# Mutating a nanobody against a CoA-binding domain-containing protein

The target, a CoA-binding domain-containing protein: MQNPTQDTMRELLENAKSIAVVGLSDKEDRTSFQIAKAMQQEGYKIIPVNPTVDEVLGEKSYNTLAEVEESIDIINVFRRPEHLVEVAEDALNTNCKVFWAQQGIVNEEADELLKENEFTVIMDSCIKVVHAVTVGK

The starting nanobody, numbered sequentially along its chain: EVQLVESGGGLVQAGGSLRLSCAASGFTVRLNLVGWYRQAPGKQRVVVASILLSKPPDYPDSVKGRFTISRDNAKNTVYLQMNSLKPEDTAVYYCAKVLRGPNGEKVHWGQGTQVTVSS

In silico complex, binder last:
Amino acid sequence: MQNPTQDTMRELLENAKSIAVVGLSDKEDRTSFQIAKAMQQEGYKIIPVNPTVDEVLGEKSYNTLAEVEESIDIINVFRRPEHLVEVAEDALNTNCKVFWAQQGIVNEEADELLKENEFTVIMDSCIKVVHAVTVGK
Amino acid sequence: EVQLVESGGGLVQAGGSLRLSCAASGFTVRLNLVGWYRQAPGKQRVVVASILLSKPPDYPDSVKGRFTISRDNAKNTVYLQMNSLKPEDTAVYYCAKVLRGPNGEKVHWGQGTQVTVSS
């Protein structure tokens, strides 16, 4: 699989207002928490999706991605690669077409599924880093 | 070009069984949300089965336990096994590929196959 260009990723971040964060931990030392907090500080609405927590970063956490009734501009995923297909299947039940898996997270079957269903797919990429080198310049 | 071609419909007595087939081209059935719908005379089309990759198939209560959706990825074909058929199952049955997006659903329909259940 191949990620979009840096210009494409910049445009996605510039146009987005809300980010659903799947696998967002409520523990402050976890990467998911730190990255989501950084994006929240940049002005994005964070929509946590994690059945094991009730609230993260002052926002209600949903059990599944399909239950989110708010508008989602980017789905950002912090789940182990073996769970990525399940998350991708849930994403197909949303109106969002941008799927962004964190650095270290790649799944070729999820990539195939998402691209067949007209998603823009980013994997193995930190959204905070891309934001900093594009929008944050 | 997306195409879905249904077959296997016909006339069957109540209590009988039929197996419908949906041969798909222009997309991969394994990687898409595919469903069976039916339209009885004078009624709207309603979903009777759907299947997506690794998720369990989904059925409305009216057919649950009687209808089974399955697929053969090598043949790019989706099936609907219909058992214990009732006269109220009489309808045109359609195979469909469903894509959800920012502006709602986009659905690709087949031409349909008639199922008639006599008492």

All structures and effects on binding here are computed, and only experiments could confirm them.

## N to S at position 32

What happens when serine replaces the binder's N32, a CDR1 residue that hydrogen-bonds to target E116?

Predicted binding hardly changes, and the starting design remains the running best. S32 only grazes target E116 and N117, and binder R30 loses its salt bridge to target E109, suggesting that neither lost bond is essential.

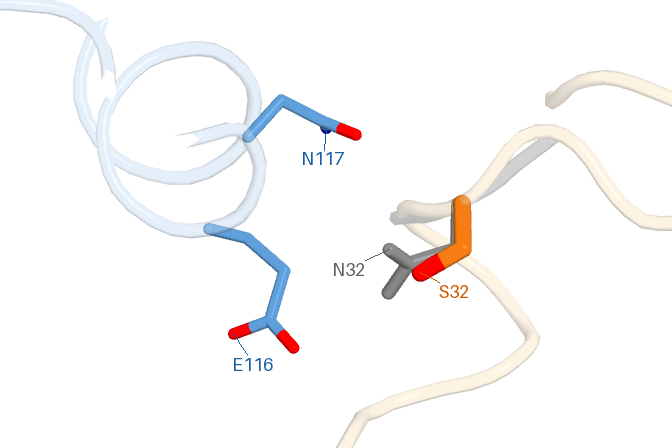
N to S at position 32, with the old side chain gray, the new one orange, and target E116 and N117 blue. These views use one predicted model apiece and draw its polar contacts as dashes; a bond that most other predictions lack is treated as absent in the text.

## F to Y at position 27, R to L at 100, P to Y at 102

Binder F27 in CDR1 grazes target E116. In CDR3, R100 hydrogen-bonds to target N93 and K97, while P102 brushes target N95 and K97. How do tyrosine, leucine and tyrosine fare in their places?

They are predicted to diminish binding greatly and are dropped. No reliable bound structure emerges, so contacts cannot explain the loss.

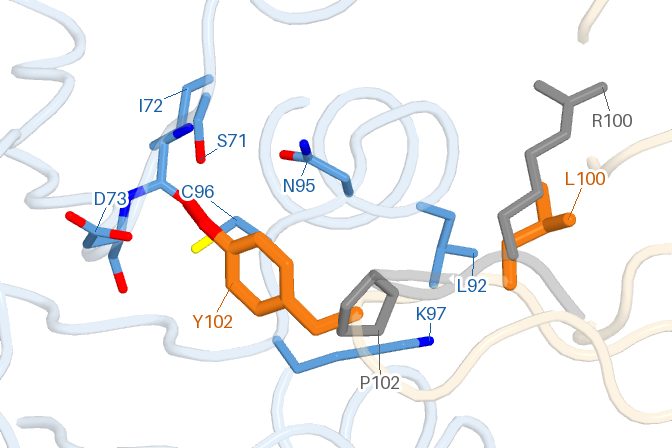
R to L at position 100 and P to Y at 102, near target L92, N95 and K97.

## L to N at position 31, L to H at 53, S to N at 54

Binder L31 in CDR1 rests against target E112, L113 and E116. In CDR2, L53 touches target E89 and L113, and S54 hydrogen-bonds to E89. What if they become asparagine, histidine and asparagine?

This design is predicted to diminish binding sharply and is set aside. Its placement on the target is uncertain, but making both leucines polar may remove nonpolar cover from target L113.

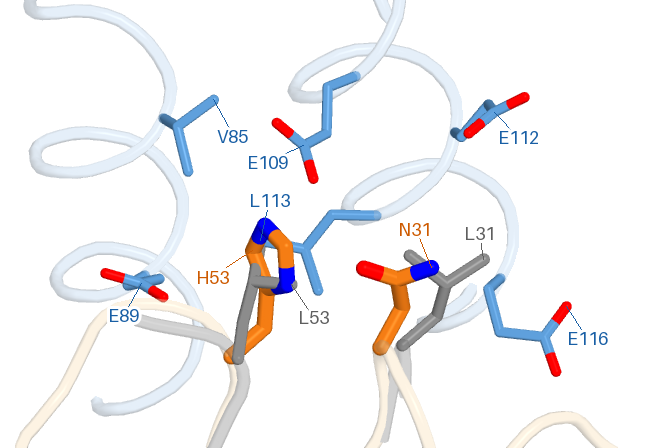
L to N at position 31 and L to H at 53, overlaid on the earlier pose beside target E89, L113 and E116.

## K to R at position 55

Binder K55 in CDR2 lies against target E89 and forms a salt bridge with D90. Does it matter if arginine supplies the charge instead?

The mutation is predicted to boost binding, giving a new running best. R55 contacts and forms salt bridges with both target E89 and D90, and hydrogen-bonds to the backbone of target E86. Its broad guanidinium group probably reaches more partners than lysine's single amine.

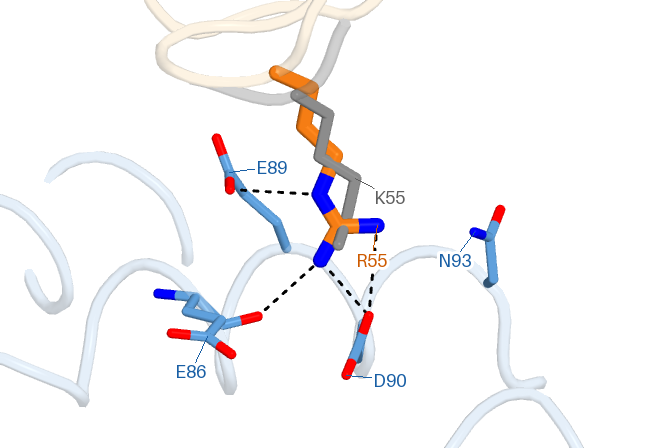
K to R at position 55, with target E86, E89 and D90.

## R to S at position 55

What does serine do in place of binder R55, which engages target E86, E89 and D90?

It is predicted to diminish binding greatly, so arginine stays. S55 makes only a hydrogen bond to target E89. Short and neutral, it likely lacks the reach and charge this acidic patch favors.

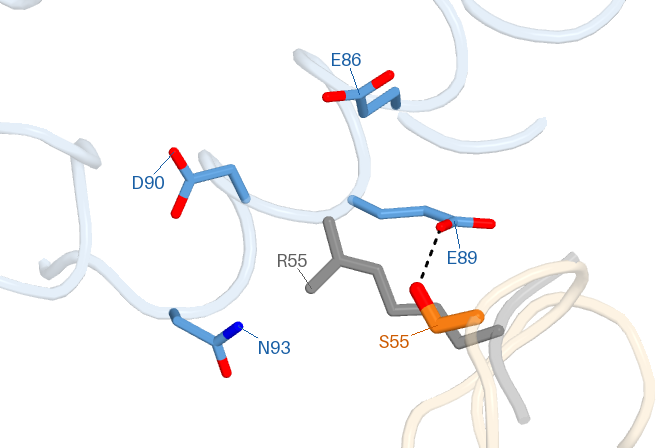
R to S at position 55, with target E86, E89 and D90.

## S to T at position 54

Binder S54 hydrogen-bonds to target E89 through both backbone and side chain. How does threonine compare?

Binding is predicted to stay about level, and the running best keeps serine. T54 makes the same bonds, presumably because it retains a hydroxyl, while its extra methyl seems to add little.

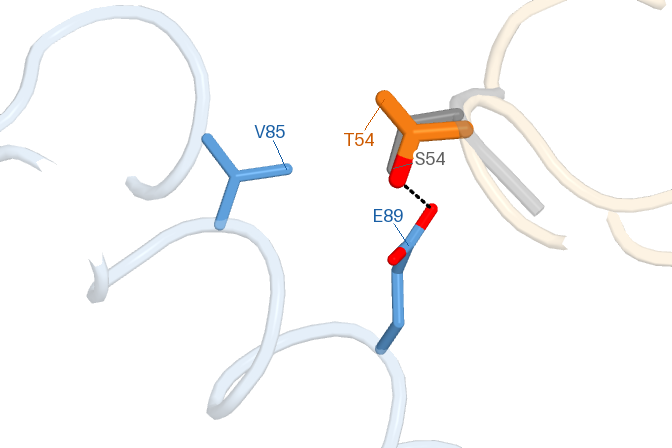
S to T at position 54, with target V85 and E89.

## L to F at position 53

In the running best, binder L53 sits against target E109 and L113. What comes of putting phenylalanine there?

This design is predicted to boost binding and becomes the running best. F53 keeps both contacts and adds target V85 and E89. The ring probably covers more of the nonpolar surface formed by valine, leucine and the glutamates' carbon chains, outweighing the loss of binder R30's salt bridge to target E109.

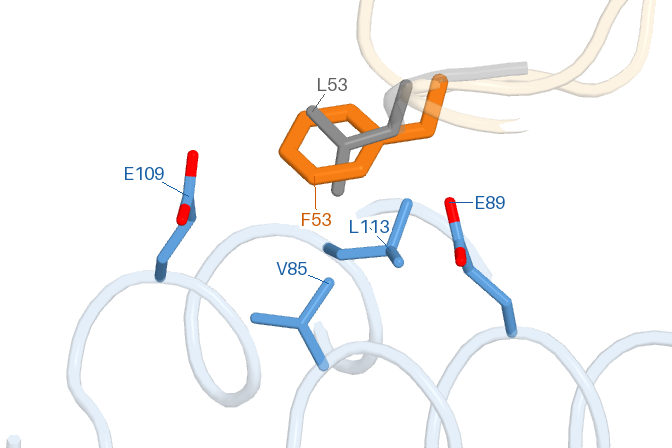
L to F at position 53, with target V85, E89, E109 and L113.

## F to D at position 27, F to R at 53, S to K at 54

Binder F27 grazes target E116, F53 covers the patch around target V85 and L113, and S54 bonds to target E89. What if they become aspartate, arginine and lysine?

Together they are predicted to diminish binding severely, and none is kept. No dependable pose results. Positive charges might seem suited to so many target glutamates, but position 53 may need nonpolar contact more.

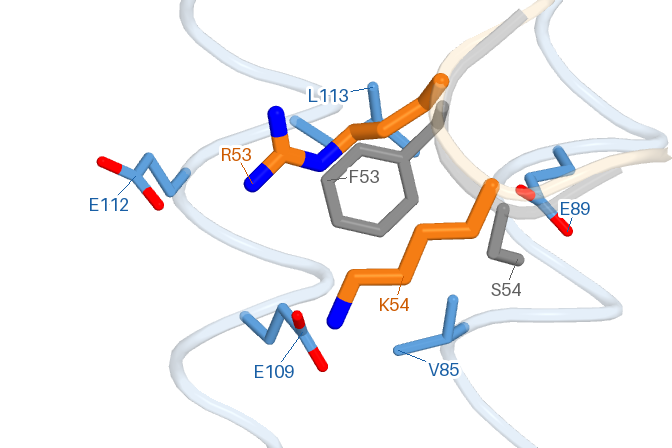
F to R at position 53 and S to K at 54, overlaid on the earlier pose near target V85, E89 and L113.

## N to S at position 32, R to Y at 100, G to L at 101

Binder N32 bonds to target E116. R100 now touches target N93 and T94, with a backbone bond to K97, and binder G101 skims target N95 and K97. What do serine, tyrosine and leucine bring?

The trio is predicted to boost binding, and all three enter the running best. Y100 lies against target N93 and N95 and keeps the K97 bond. The backbones of binder L101 and G104 gain hydrogen bonds to target N95, while S32 makes only faint contact. Since S32 alone changes little, the gain probably comes from CDR3, though its two mutations cannot be separated.

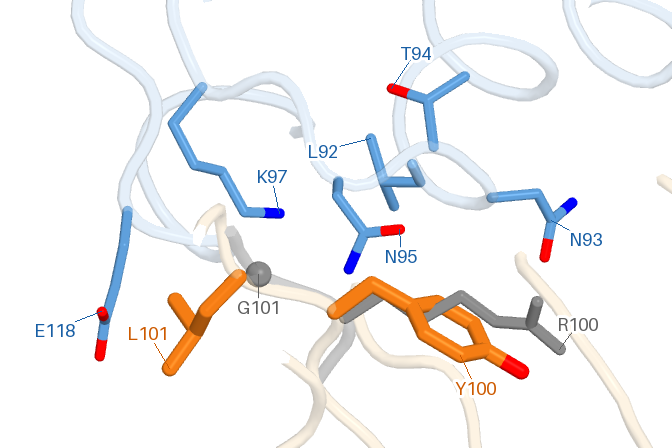
R to Y at position 100 and G to L at 101, with target N93, N95 and K97.

## F to G at position 53

Binder F53 spans target V85, E89, E109 and L113. What follows when glycine takes its place?

The mutation is predicted to diminish binding, so phenylalanine is retained. G53 scarcely reaches target E89, and binder R55 no longer nestles against target D90. Removing the ring likely leaves the nonpolar patch uncovered.

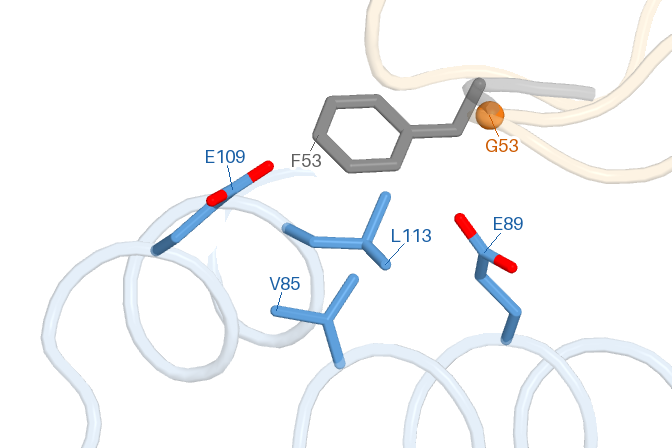
F to G at position 53, with target V85, E89, E109 and L113.

## F to N at position 27, R to H at 30, F to N at 53

Binder F27 brushes target E116, R30 forms a salt bridge with target E112, and F53 covers target V85 and L113. How does the design respond to asparagine, histidine and asparagine?

The combination is predicted to diminish binding greatly and is discarded. It cannot be placed reliably on the target. Losing two phenyl rings and a positive charge may all contribute.

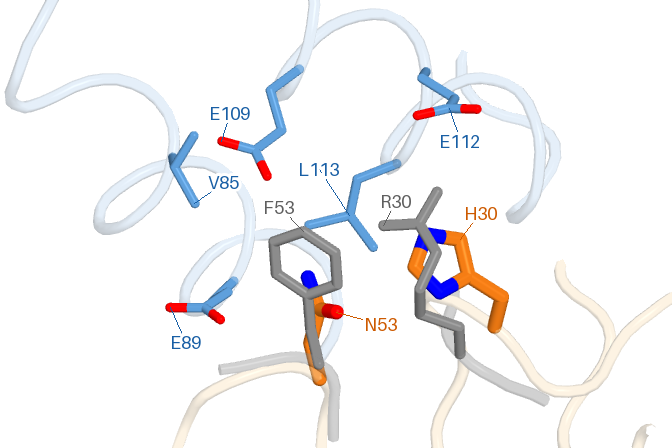
F to N at position 53 and R to H at 30, overlaid on the earlier pose near target E89, E112 and L113.

## L to I at position 52, F to N at 53, Y to K at 100

Binder L52 in CDR2 contacts target E89 and L92, F53 covers target V85, E89, E109 and L113, and Y100 meets target N93, N95 and K97. What about isoleucine, asparagine and lysine?

They are predicted to diminish binding steeply, leaving the running best unchanged. I52 loses target E89, K100 loses target N95, and N53 loses target V85 and E109 while gaining a hydrogen bond to E89. One new bond apparently cannot offset thinner packing at three positions.

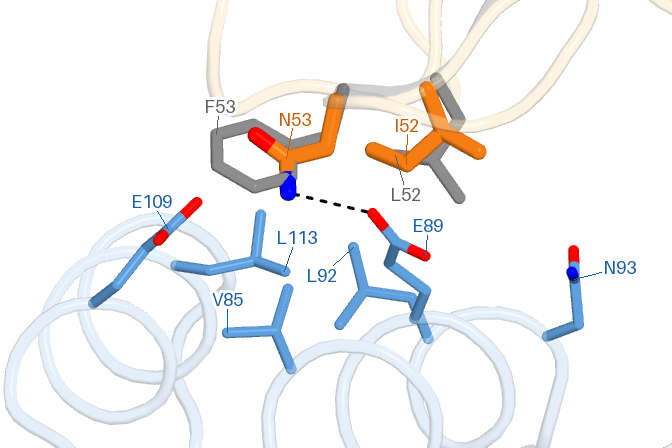
F to N at position 53 and L to I at 52, with target E89, L92 and L113.

## T to K at position 28

Binder T28 in CDR1 hydrogen-bonds through its backbone to target E116. Does lysine make a difference?

Predicted binding is essentially unchanged, and threonine stays. K28 keeps the bond and leans against target E116 without forming a salt bridge. The useful contact here seems to belong to the backbone.

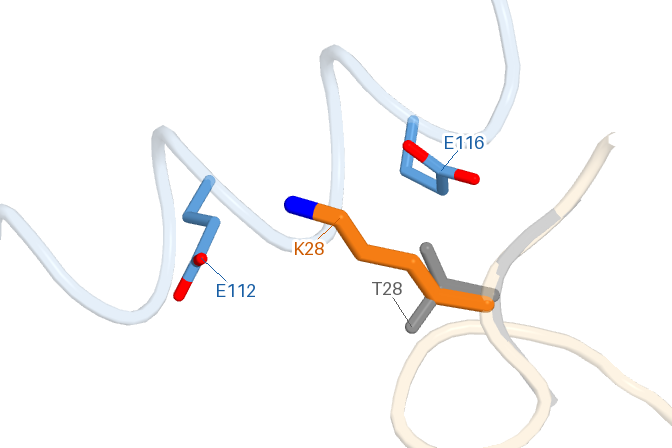
T to K at position 28, with target E112 and E116.

## F to P at position 27

Binder F27 makes only glancing contact with target E116. What is the effect of proline here?

This single mutation is predicted to diminish binding drastically and is not kept. There is no trustworthy pose, and so faint a contact does not explain the loss. F27 may support the shape of CDR1, or proline may distort its backbone.

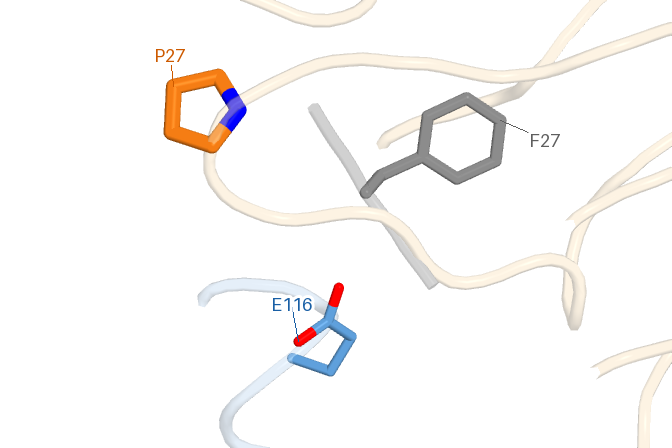
F to P at position 27, overlaid on the earlier pose beside target E116.

## R to I at position 55

How does isoleucine compare with binder R55, which bonds to target E86, E89 and D90?

It is predicted to diminish binding by a wide margin, so R55 remains. I55 merely rests on target E89, and the binder shifts position. As with serine, the missing salt bridges are the likely cause, and nonpolar bulk appears to be no substitute.

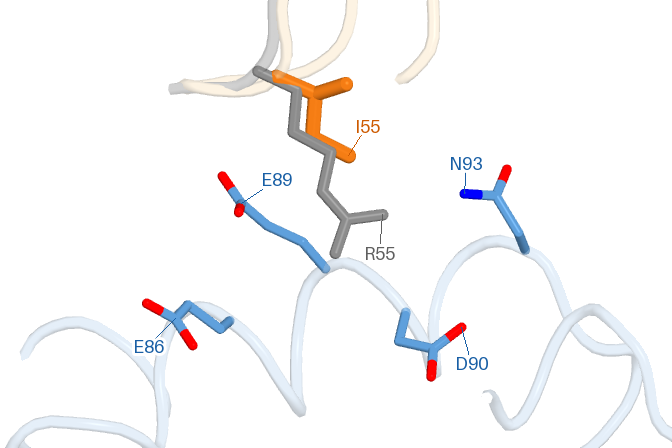
R to I at position 55, with target E86, E89 and D90.

## S to A at position 32, R to L at 55, L to Y at 101

Binder S32 skims target E116 and N117, R55 pairs with target E89 and D90, and L101's backbone bonds to target N95. Where do alanine, leucine and tyrosine lead?

The design is predicted to diminish binding greatly and is dropped. Its bound arrangement is unresolved. Given the single mutations at position 55, losing arginine is a plausible cause, though the others may contribute.

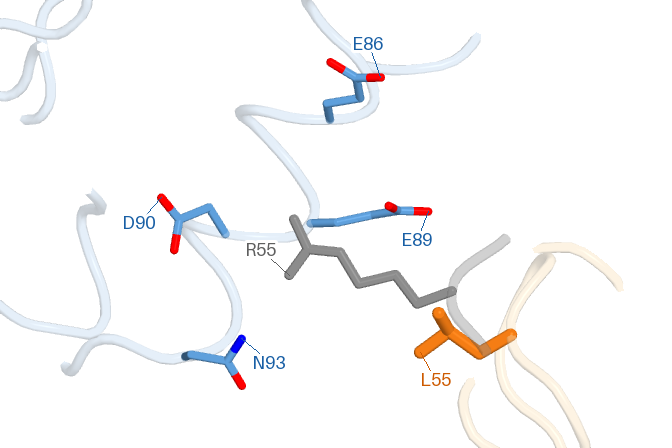
R to L at position 55, with target E86, E89 and D90.

## F to G at position 53, Y to R at 100, K to Y at 106

Binder F53 covers target V85 and L113, Y100 lies against target N93 and N95, and K106 in CDR3 has no lasting target contact. What happens with glycine, arginine and tyrosine?

These mutations are predicted to diminish binding sharply, and the running best stands. No convincing pose is found. G53 is already unfavorable alone, and the other two may deepen the loss.

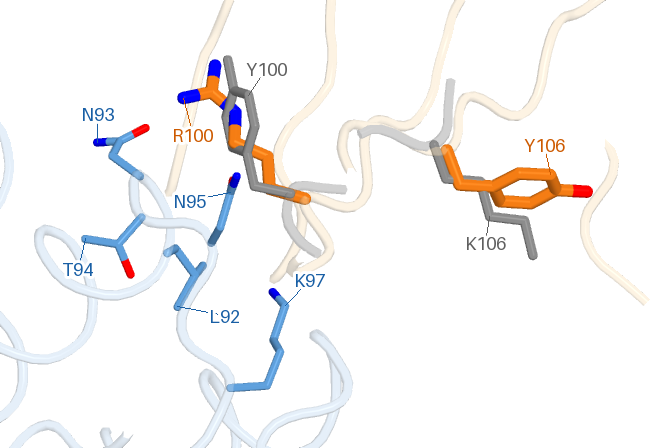
Y to R at position 100 and K to Y at 106, with target N93, N95 and K97.

## What does this target want from a binder?

The best design overall is: EVQLVESGGGLVQAGGSLRLSCAASGFTVRLSLVGWYRQAPGKQRVVVASILFSRPPDYPDSVKGRFTISRDNAKNTVYLQMNSLKPEDTAVYYCAKVLYLPNGEKVHWGQGTQVTVSS

It carries N to S at position 32, L to F at 53, K to R at 55, R to Y at 100 and G to L at 101. Together these are predicted to boost binding greatly over the start, with a confidently modelled interface.

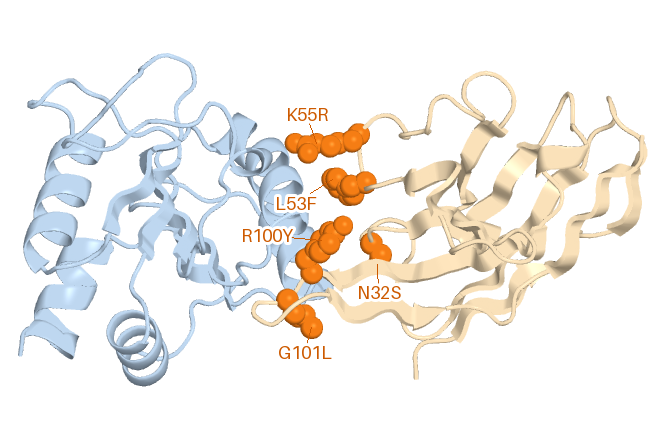
The final complex, with the target pale blue, the binder pale orange and the mutated side chains as orange spheres.

The predictions favor a CDR2 that pairs nonpolar packing with well-placed charge: phenylalanine at 53 over target V85 and L113, and arginine at 55 against target E89 and D90. Single mutations support both choices. Beside them, serine or threonine at 54 offers a hydroxyl to target E89, and binder L52 contacts target L92.

In CDR3, they favor Y100 and L101 together, with backbone hydrogen bonds to target N95 and K97, while binder L99 rests on target N117 and E118. In CDR1, the best design keeps T28's backbone bond to target E116, R30's salt bridge to target E112 and L31 against target L113, although R30 and L31 are never mutated alone. Lysine at 28 and serine at 32 are tolerated.

The predictions argue against neutral residues at 55 and glycine at 53. Polar or charged residues at 53 also look unfavorable, though they appear only alongside other mutations. Finally, they favor leaving binder F27 in place despite its faint contact: every design that replaces it fares far worse, although only proline is tested alone.